# Mutating a nanobody against ribosome-binding factor A

The nanobody covered a surface of bacterial ribosome-binding factor A made of β-strands, neighboring loops and flanking helices, one of them near the C-terminus. This surface presented hydrophobic side chains alongside backbone groups available for hydrogen bonding. All structures and binding outcomes here were computed, and none was measured in an assay.

Target sequence: MQTTRQNRISRLIQTDLGDIFVKEMKAALGASLVTVTKVRVTPDLSIARIYVSIFPIGDTTKERVMQAIDDHSGDIRRRLGLREGKQLRIIPHLEFYLDDSLDYIENIERLLKS

Starting nanobody: QVQLQESGGGLVQPGGSLRLSCAASGSSISNYILGWYRQDPGKGRELVALINNYGQTVYAGSVKGRFTISRDNAKNTVYLEMSSLKPEDTAVYYCNAFRVGSRSPEGLFWGQGTQVTVSS

In silico complex, binder last:
């Protein structure tokens, strides 16, 4: 269970990262849909764990898109810092995890076909 | 709990345009991934377009450049603008909503569908 401060920081990061992915990462991430589904910060606020769902589009895979996110993690953190610098004294290190919730939707859709 | 209702389907000539609407009630759509799917009789549903809670969009290759998905969170509505319609676009069109991060069937909601027929 996160504290009120951890929840506030998590929501701020979730909003800003979503915006960064949509506006600033098109060259790195391509046409695939990338959704930040959850952010959990550690109690000391040193690490933010970022969960992303990926719907791959074109000749790519979720794993390739995750690798691109990981390859650009330093740049993503820098961009986050530019947006949050007045609100956070220290920008947490980012850890990215694949969230398979969109795969669950696709599996449910297969079960619904007649 | 979200209830979804599609409207705007109908009969249209090839090359024509339609705008589908999907009005949501029961909850705000702001934390949902929204989509349009279509289905021919006896076949599975196929993806047409998705839009996430940040406004990022993806399209099936067969409709890219001709269809546009959008959302209006203030009106609790998702739209599909369809142009340059072809006979192969004939289908029942469904909207859906998936609560961001859900891993349960209770986070996925479907409308009842609206028929689009493209015929001369």
């Amino acid at each position: 269970m996160q504290t009120t401060r951890q929840n506030r920081i998590s929501r701020l990061i979730q909003t800003d990262l979503g915006d960064i992915f949509v506006k600033e990462m098109k060259a790195a991430l391509g046409a695939s849909l990338v959704t930040v589904t959850k952010v959990r910060v550690t109690p000391d606020l040193s690490i933010a764990r970022i969960y992303v769902s990926i719907f791959p589009i074109g000749d790519t895979t979720k794993e390739r898109v995750m690798q691109a996110i990981d390859d650009h993690s330093g740049d993503i953190r820098r961009r986050l810092g530019l947006r949050e610098g007045k609100q956070l004294r220290i920008i947490p290190h980012l850890e990215f995890y694949l969230d398979d919730s969109l795969d669950y939707i696709e599996n449910i859709e297969r079960l619904l076909k007649s | 709990q979200v209830q979804l209702q599609e409207s705007g389907g109908g009969l249209v000539q090839p090359g024509g345009s339609l705008r589908l609407s999907c009005a949501a009630s029961g909850s705000s759509i702001s934390n949902y991934i929204l989509g349009w799917y279509r289905q021919d009789p006896g076949k599975g549903r196929e993806l047409v377009a998705l839009i996430n809670n940040y406004g990022q969009t993806v399209y099936a290759g067969s409709v890219k450049g001709r269809f546009t998905i959008s959302r209006d969170n203030a009106k609790n509505t998702v739209y599909l603008e369809m142009s340059s319609l072809k006979p192969e676009d004939t289908a029942v069109y469904y909207c859906n909503a998936f609560r961001v991060g859900s891993r349960s069937p209770e986070g996925l909601f479907w409308g009842q569908g609206t028929q689009v027929t493209v015929s001369s």

Residues are numbered sequentially along each chain, without an antibody numbering scheme, and all mutations were in the binder. Initially, its second complementarity-determining region (CDR2) lay against the target strand from Leu33 to Thr37, while CDR3 reached target Asp100 through Ile105. This nanobody was the first running best.

## Design 1: Gly101→Asn

Gly101 in CDR3, which grazed target Thr37 and Ser101, became asparagine. For predicted binding, the mutation was detrimental, and it was dropped. The complex could not be modelled reliably, but the loop may have needed glycine's small size or backbone freedom.

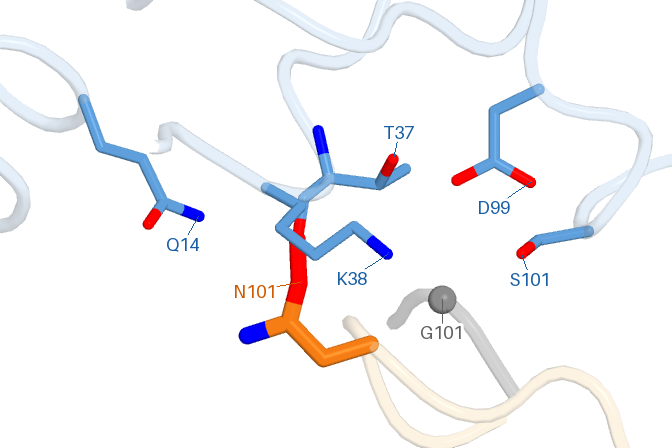
Gly101→Asn near target Thr37 and Ser101, with the old side chain gray, the new one orange and target residues blue. Each close-up shows one of several predicted models, with close polar atoms joined by dashes; the discussion ignores those that don't recur across predictions.

## Design 2: Phe98→Tyr, Pro105→Ser, Leu108→Phe

In CDR3, Phe98 had rested against target Ser101 and Ile105, Pro105 against target Tyr104, and Leu108 lightly against target Ile105 and Ile108. With these mutations included, the binder was expected to fall far below the running best. No dependable placement emerged, and no single mutation could be blamed.

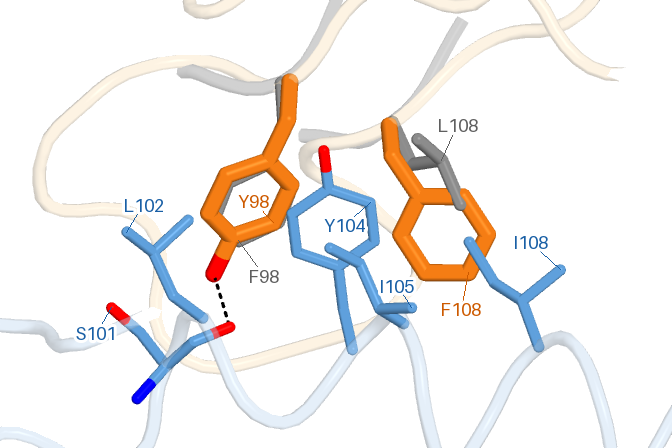
Phe98→Tyr and Leu108→Phe beside target Tyr104, Ile105 and Ile108.

## Design 3: Thr57→Ile, Val58→Trp

In CDR2, Thr57 had brushed target Ala31, while Val58 lay against target Leu33 and Ile57. The computed verdict was beneficial, making this the running best.

Trp58 met target Phe55 and Ile57, whereas the new isoleucine stayed peripheral. The binder shifted: its Leu47 and Leu50 left target Phe55, Leu50 reached target Leu33 and Ile105, and Arg45 met target Leu112. The broad indole ring plausibly covered the hydrophobic patch better, although the mutations were not separated.

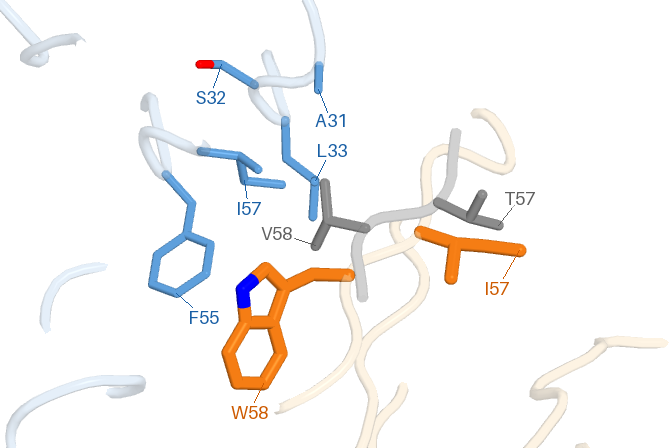
Val58→Trp and Thr57→Ile near target Leu33, Phe55 and Ile57.

## Design 4: Ile57→Tyr, Phe98→Tyr, Gly101→Ser

Binder Ile57 had skimmed target Leu33 and Ile57, Phe98 had contacted target Ser101, Leu102 and Tyr104, and Gly101 had grazed target Thr37. The model estimated that the mutations diminished binding, so they were discarded. Of its predecessor's partners, Tyr98 kept only target Tyr104, while the other mutated positions stayed marginal. The added hydroxyl perhaps suited this largely nonpolar site poorly.

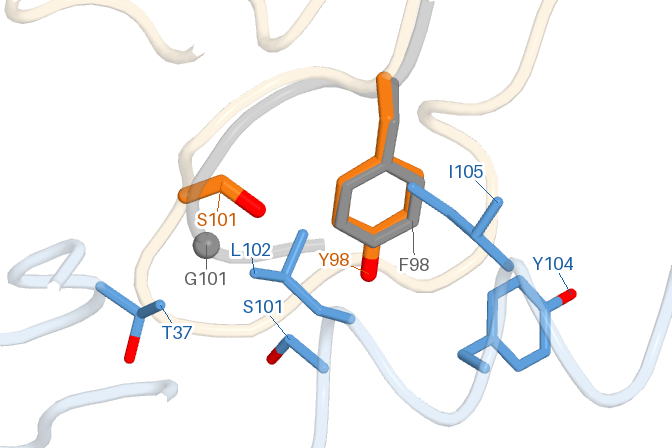
Phe98→Tyr and Gly101→Ser near target Thr37, Leu102 and Tyr104.

## Design 5: Tyr54→Met, Ile57→Met, Phe98→Ile

Tyr54 in CDR2 had hydrogen-bonded to the backbone of target Gln14 and lain against Gly18, Val22 and Thr35. Binder Ile57 and Phe98 began as in design 4. As far as modelled binding went, the combination was detrimental and was not kept.

Met54 touched target Gly18 and Asp19 without the hydrogen bond, Met57 stayed peripheral, and Ile98 only brushed target Ile108. Losing both aromatic rings probably loosened the fit.

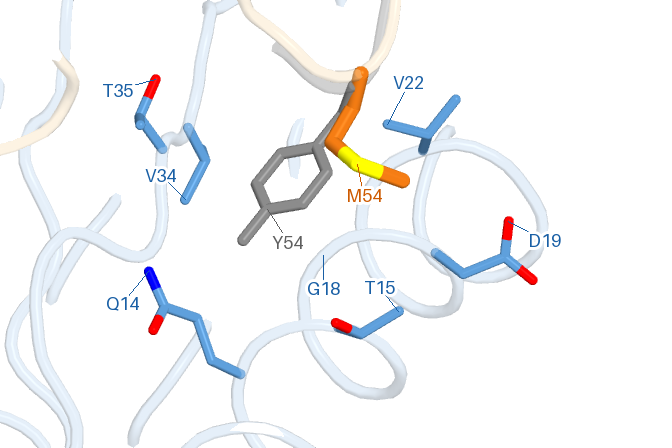
Tyr54→Met beside target Gln14, Gly18 and Asp19.

## Design 6: Val100→Ser, Ser104→Met, Leu108→Met

These CDR3 residues had contacted target Thr35, Leu111 and Tyr104, respectively. Carrying all three mutations, the binder was predicted to trail the running best badly. It could not be placed with confidence, so contacts offered no explanation.

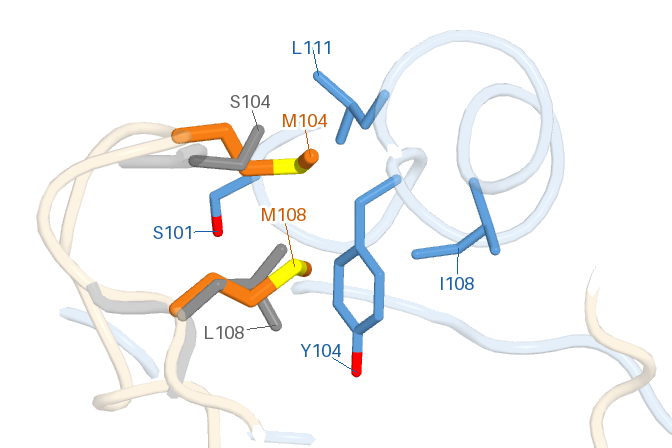
Leu108→Met and Ser104→Met near target Tyr104 and Leu111.

## Design 7: Tyr54→Arg

Arginine alone replaced the tyrosine that lay against target Gly18, Val22 and Thr35 and bonded to the Gln14 backbone. The predicted verdict was strongly detrimental, and Tyr54 stayed. No credible complex resulted. A glycine in a helix leaves a shallow surface on which a ring can lie, and a flexible, charged chain was probably a poor substitute.

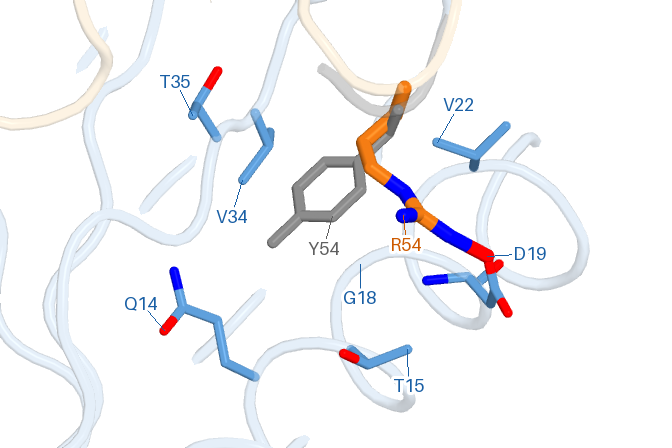
Tyr54→Arg near target Gly18, Val22 and Thr35.

## Design 8: Tyr54→Phe, Gly101→Tyr

This pair removed the hydroxyl from Tyr54, the partner of the target Gln14 backbone, and enlarged Gly101 beside target Thr37. The model estimated sharply diminished binding, and both were dropped. The binding geometry was uncertain; a lost hydrogen bond, crowding in CDR3 or both could have been responsible.

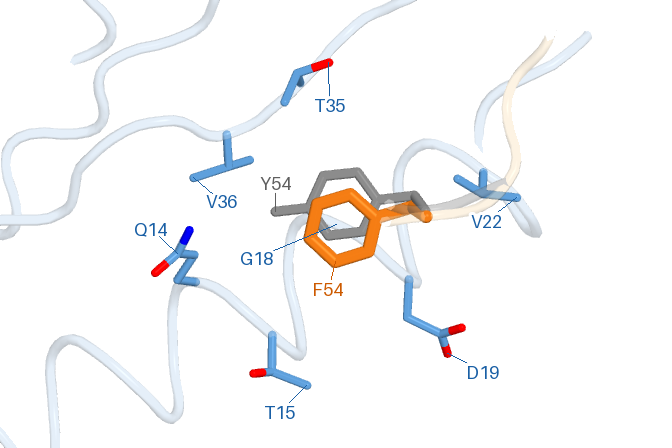
Tyr54→Phe near target Gln14, Gly18 and Val36.

## Design 9: Val100→Ile

Val100 in CDR3, which rested on target Thr35, was lengthened by one carbon. For predicted binding, the mutation was beneficial, and it joined the running best. Ile100 kept target Thr35 and also reached Thr37. Isoleucine retains valine's β-branched shape, so it likely extended packing across these threonines, which project from the same strand face, without disturbing the loop.

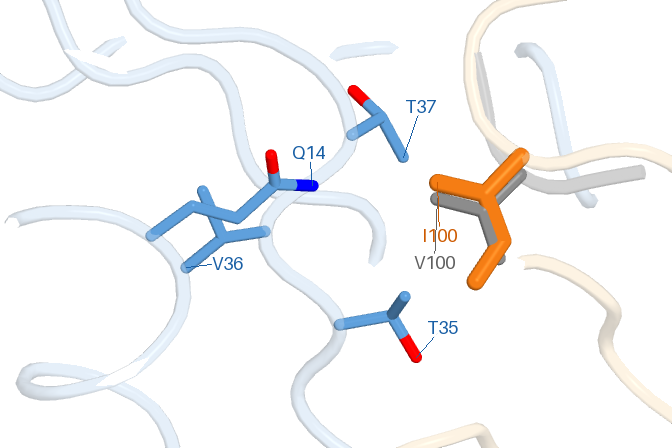
Val100→Ile beside target Thr35 and Thr37.

## Design 10: Ile57→Thr, Trp58→Val

The starting residues were restored where binder Ile57 had grazed target Leu33 and Ile57, and Trp58 had covered target Phe55 and Ile57. With these reversions, the binder was expected to underperform the running best by a wide margin.

Val58 touched target Leu33, Phe55 and Ile57. Binder Leu47 and Leu50 returned to target Phe55, and Leu50 lost target Ile105. The result supported design 3 and suggested that touching more residues need not mean fitting better.

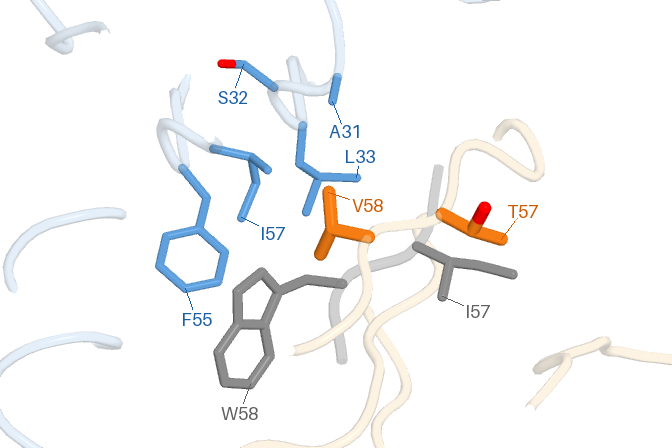
Trp58→Val and Ile57→Thr near target Leu33, Phe55 and Ile57.

## Design 11: Gln56→Met

Gln56 in CDR2 had contacted target Val22 and Leu33 and hydrogen-bonded to the Val34 backbone. The computed verdict on methionine was detrimental, leaving the running best unchanged.

Met56 nestled among target Phe21, Val22, Leu33 and Val34, but its side chain could not form that bond. Although binder Asn52 gained a bond to target Val34, some contacts with the target's C-terminal helix disappeared, perhaps outweighing the new packing.

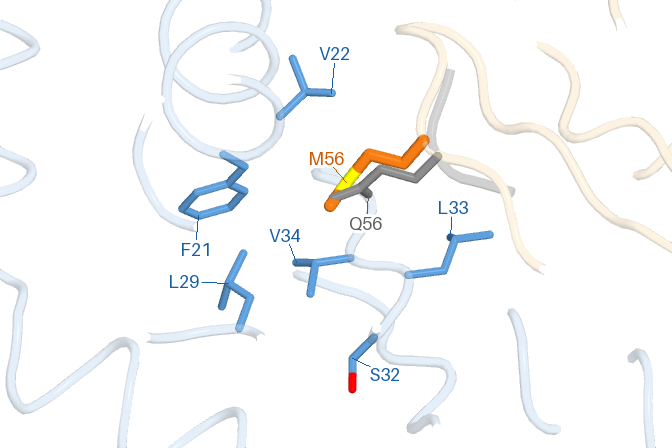
Gln56→Met among target Phe21, Val22, Leu33 and Val34.

## Design 12: Trp58→Ala

The ring lying on target Phe55 and Ile57 was cut back to a methyl group. The model estimated that this diminished binding, so Trp58 stayed. Ala58 touched target Leu33, Phe55 and Ile57, but contacts elsewhere with target Leu102, Ile108 and Leu112 were lost. Closing the gap may have pulled the binder away from them.

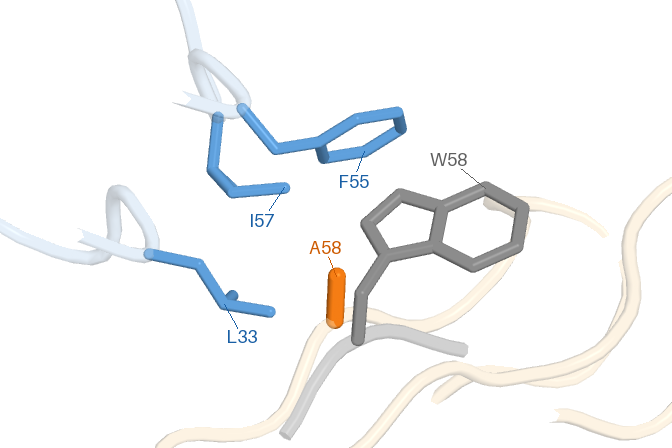
Trp58→Ala beside target Leu33, Phe55 and Ile57.

## Design 13: Gln56→Met, Trp58→Ala, Phe98→His

Gln56 had bonded to target Val34, Trp58 had covered target Phe55 and Ile57, and Phe98 had contacted target Ser101, Leu102 and Tyr104. In terms of predicted binding, the combination was beneficial and became the running best.

The binder shifted, with Met56 against target Phe21, Val22, Leu33 and Val34, Ala58 against target Leu33 and Ile57, and His98 against target Leu102. Binder Asn52 gained a hydrogen bond to the target Val34 backbone. Since Met56 and Ala58 had each lost alone, the effects evidently depended on one another, perhaps through reseating CDR2. His98's own contribution was not isolated.

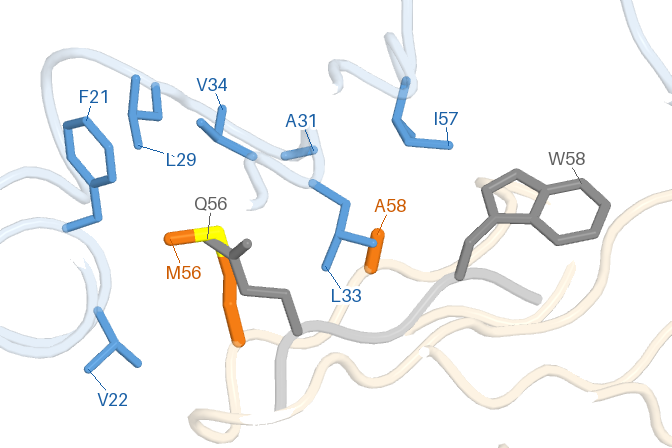
Gln56→Met and Trp58→Ala near target Phe21, Val22, Leu33 and Ile57.

## Design 14: Tyr54→Thr, Leu108→Ile

Tyr54 now lay on target Gly18 and Thr35 and bonded to the Val34 and Val36 backbone, while Leu108 touched target Tyr104. With both mutations, the binder was predicted to underperform the running best. Thr54 retained only target Gly18, whereas binder Ile108 kept target Tyr104, making position 54 the likelier cause. A new salt bridge from binder Arg103 to target Asp99 apparently did not compensate.

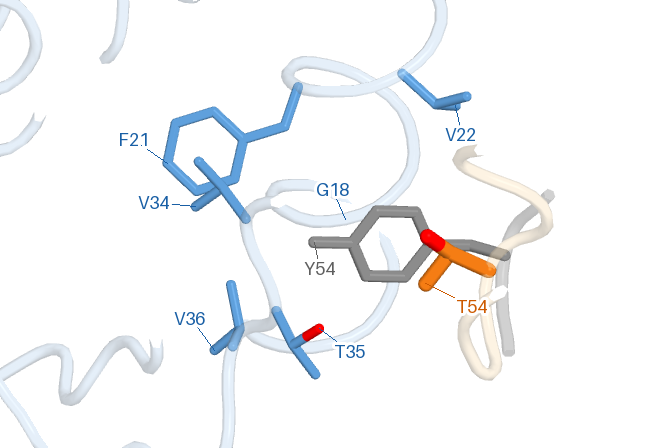
Tyr54→Thr near target Gly18, Val34 and Val36.

## Design 15: Ala58→Gln

Ala58, against target Leu33 and Ile57, became longer and polar. The modelled verdict was strongly detrimental, and alanine stayed. Gln58 kept those partners and added hydrogen bonds to the backbone of target Ala31 and Ser32, so contacts alone did not explain the loss. Stripping water from the amide may have cost more than the bonds returned.

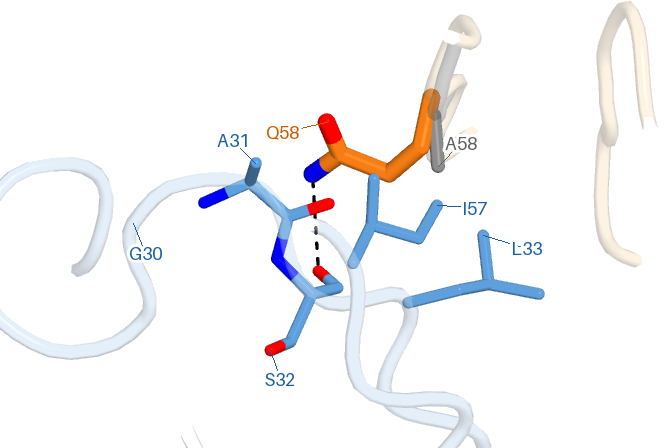
Ala58→Gln beside target Ala31, Ser32 and Leu33.

## Design 16: Leu50→Gln, Asn52→His, Ala58→Asn

All three CDR2 residues had touched target Leu33. Leu50 also met target Phe55, Ala58 met target Ile57, and Asn52 hydrogen-bonded to target Val34 and Thr35. The model estimated greatly diminished binding, and the set was discarded. No trustworthy arrangement was found. Polar groups on the hydrophobic patch, or disruption of Asn52's bonds, were plausible causes.

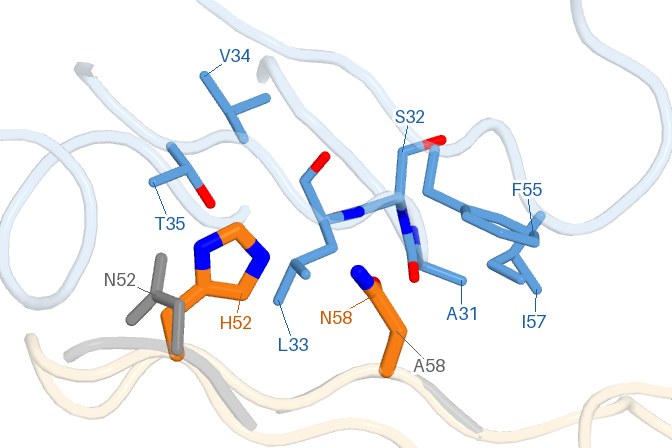
Asn52→His and Ala58→Asn, overlaid on the earlier design's pose, near target Leu33, Val34 and Thr35.

## Design 17: Asn52→Met, His98→Leu, Ile100→Tyr

Asn52 had bonded to the target strand, His98 had touched target Leu102, and Ile100 had spanned target Thr35 and Thr37. For computed binding, the set was severely detrimental and was not retained. The binder's position was unresolved, but methionine lacks asparagine's hydrogen-bonding amide, and tyrosine may have crowded the strand.

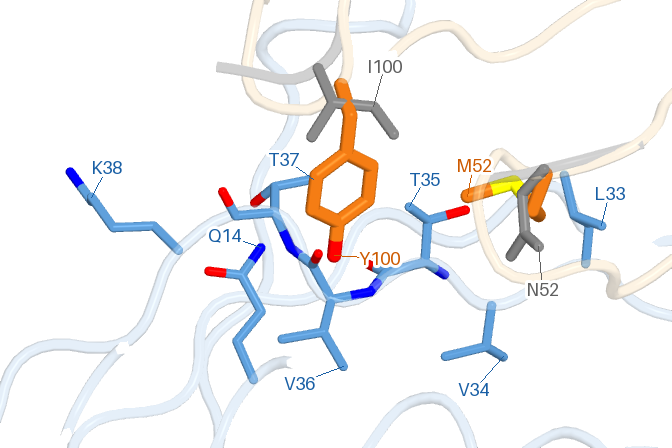
Asn52→Met and Ile100→Tyr, superimposed on the earlier design's pose, near target Val34, Thr35 and Thr37.

## Design 18: Leu50→Pro, Ile57→Thr, Pro105→Leu

Leu50 had contacted target Leu33 and Phe55, binder Ile57 had grazed target Leu33, and Pro105 had rested on target Tyr104. With these mutations, the binder was expected to track the running best closely and did not replace it. Pro50 and Thr57 kept the same partners, while Leu105 met target Ile108. Nonpolar contact was probably preserved, although opposing effects could have cancelled.

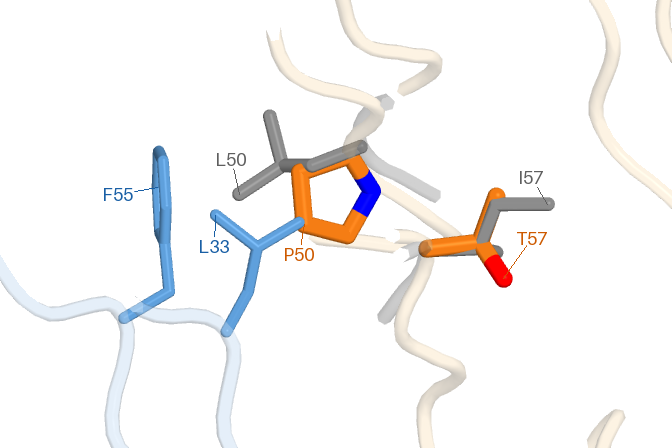
Leu50→Pro and Ile57→Thr near target Leu33 and Phe55.

## The resulting nanobody

Design 13 was the overall best, with a confidently modelled interface and far better predicted binding than the start. It carried Gln56→Met, Thr57→Ile, Val58→Ala, Phe98→His and Val100→Ile.

Final sequence: QVQLQESGGGLVQPGGSLRLSCAASGSSISNYILGWYRQDPGKGRELVALINNYGMIAYAGSVKGRFTISRDNAKNTVYLEMSSLKPEDTAVYYCNAHRIGSRSPEGLFWGQGTQVTVSS

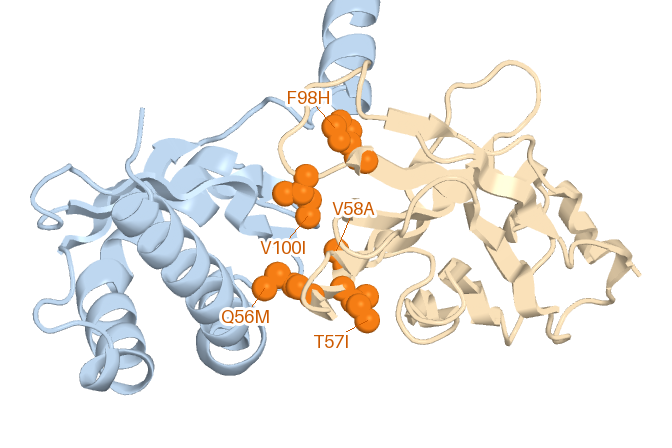
The whole final complex, with the target pale blue, the binder pale orange and side chains that differ from the start as orange spheres.

## What the target wants from a binder

The predictions favored hydrogen bonds to the target strand around Val34, surrounded by nonpolar packing. In the binder, Asn52 and Tyr54 supplied those bonds, and Ile100 spanned the strand's threonines. Nonpolar residues at binder positions 50 and 58 suited the patch of target Leu33, Phe55 and Ile57. The preferred size depended on context: Trp58 did well with Gln56 and Phe98, but Ala58 with Met56 and His98 did better. In the final model, binder Arg103 also formed a salt bridge with target Asp100, while binder Ser104, Pro105 and Leu108 gathered around target Tyr104.

The predictions disfavored replacing binder Tyr54 or Gly101 and placing a polar amide at position 58. Replacing Asn52, or putting serine or tyrosine at position 100, also fared badly, though these were tried only alongside other mutations. Overall, they favored preserving the strand's hydrogen-bonding partners and choosing the surrounding side chains as a set.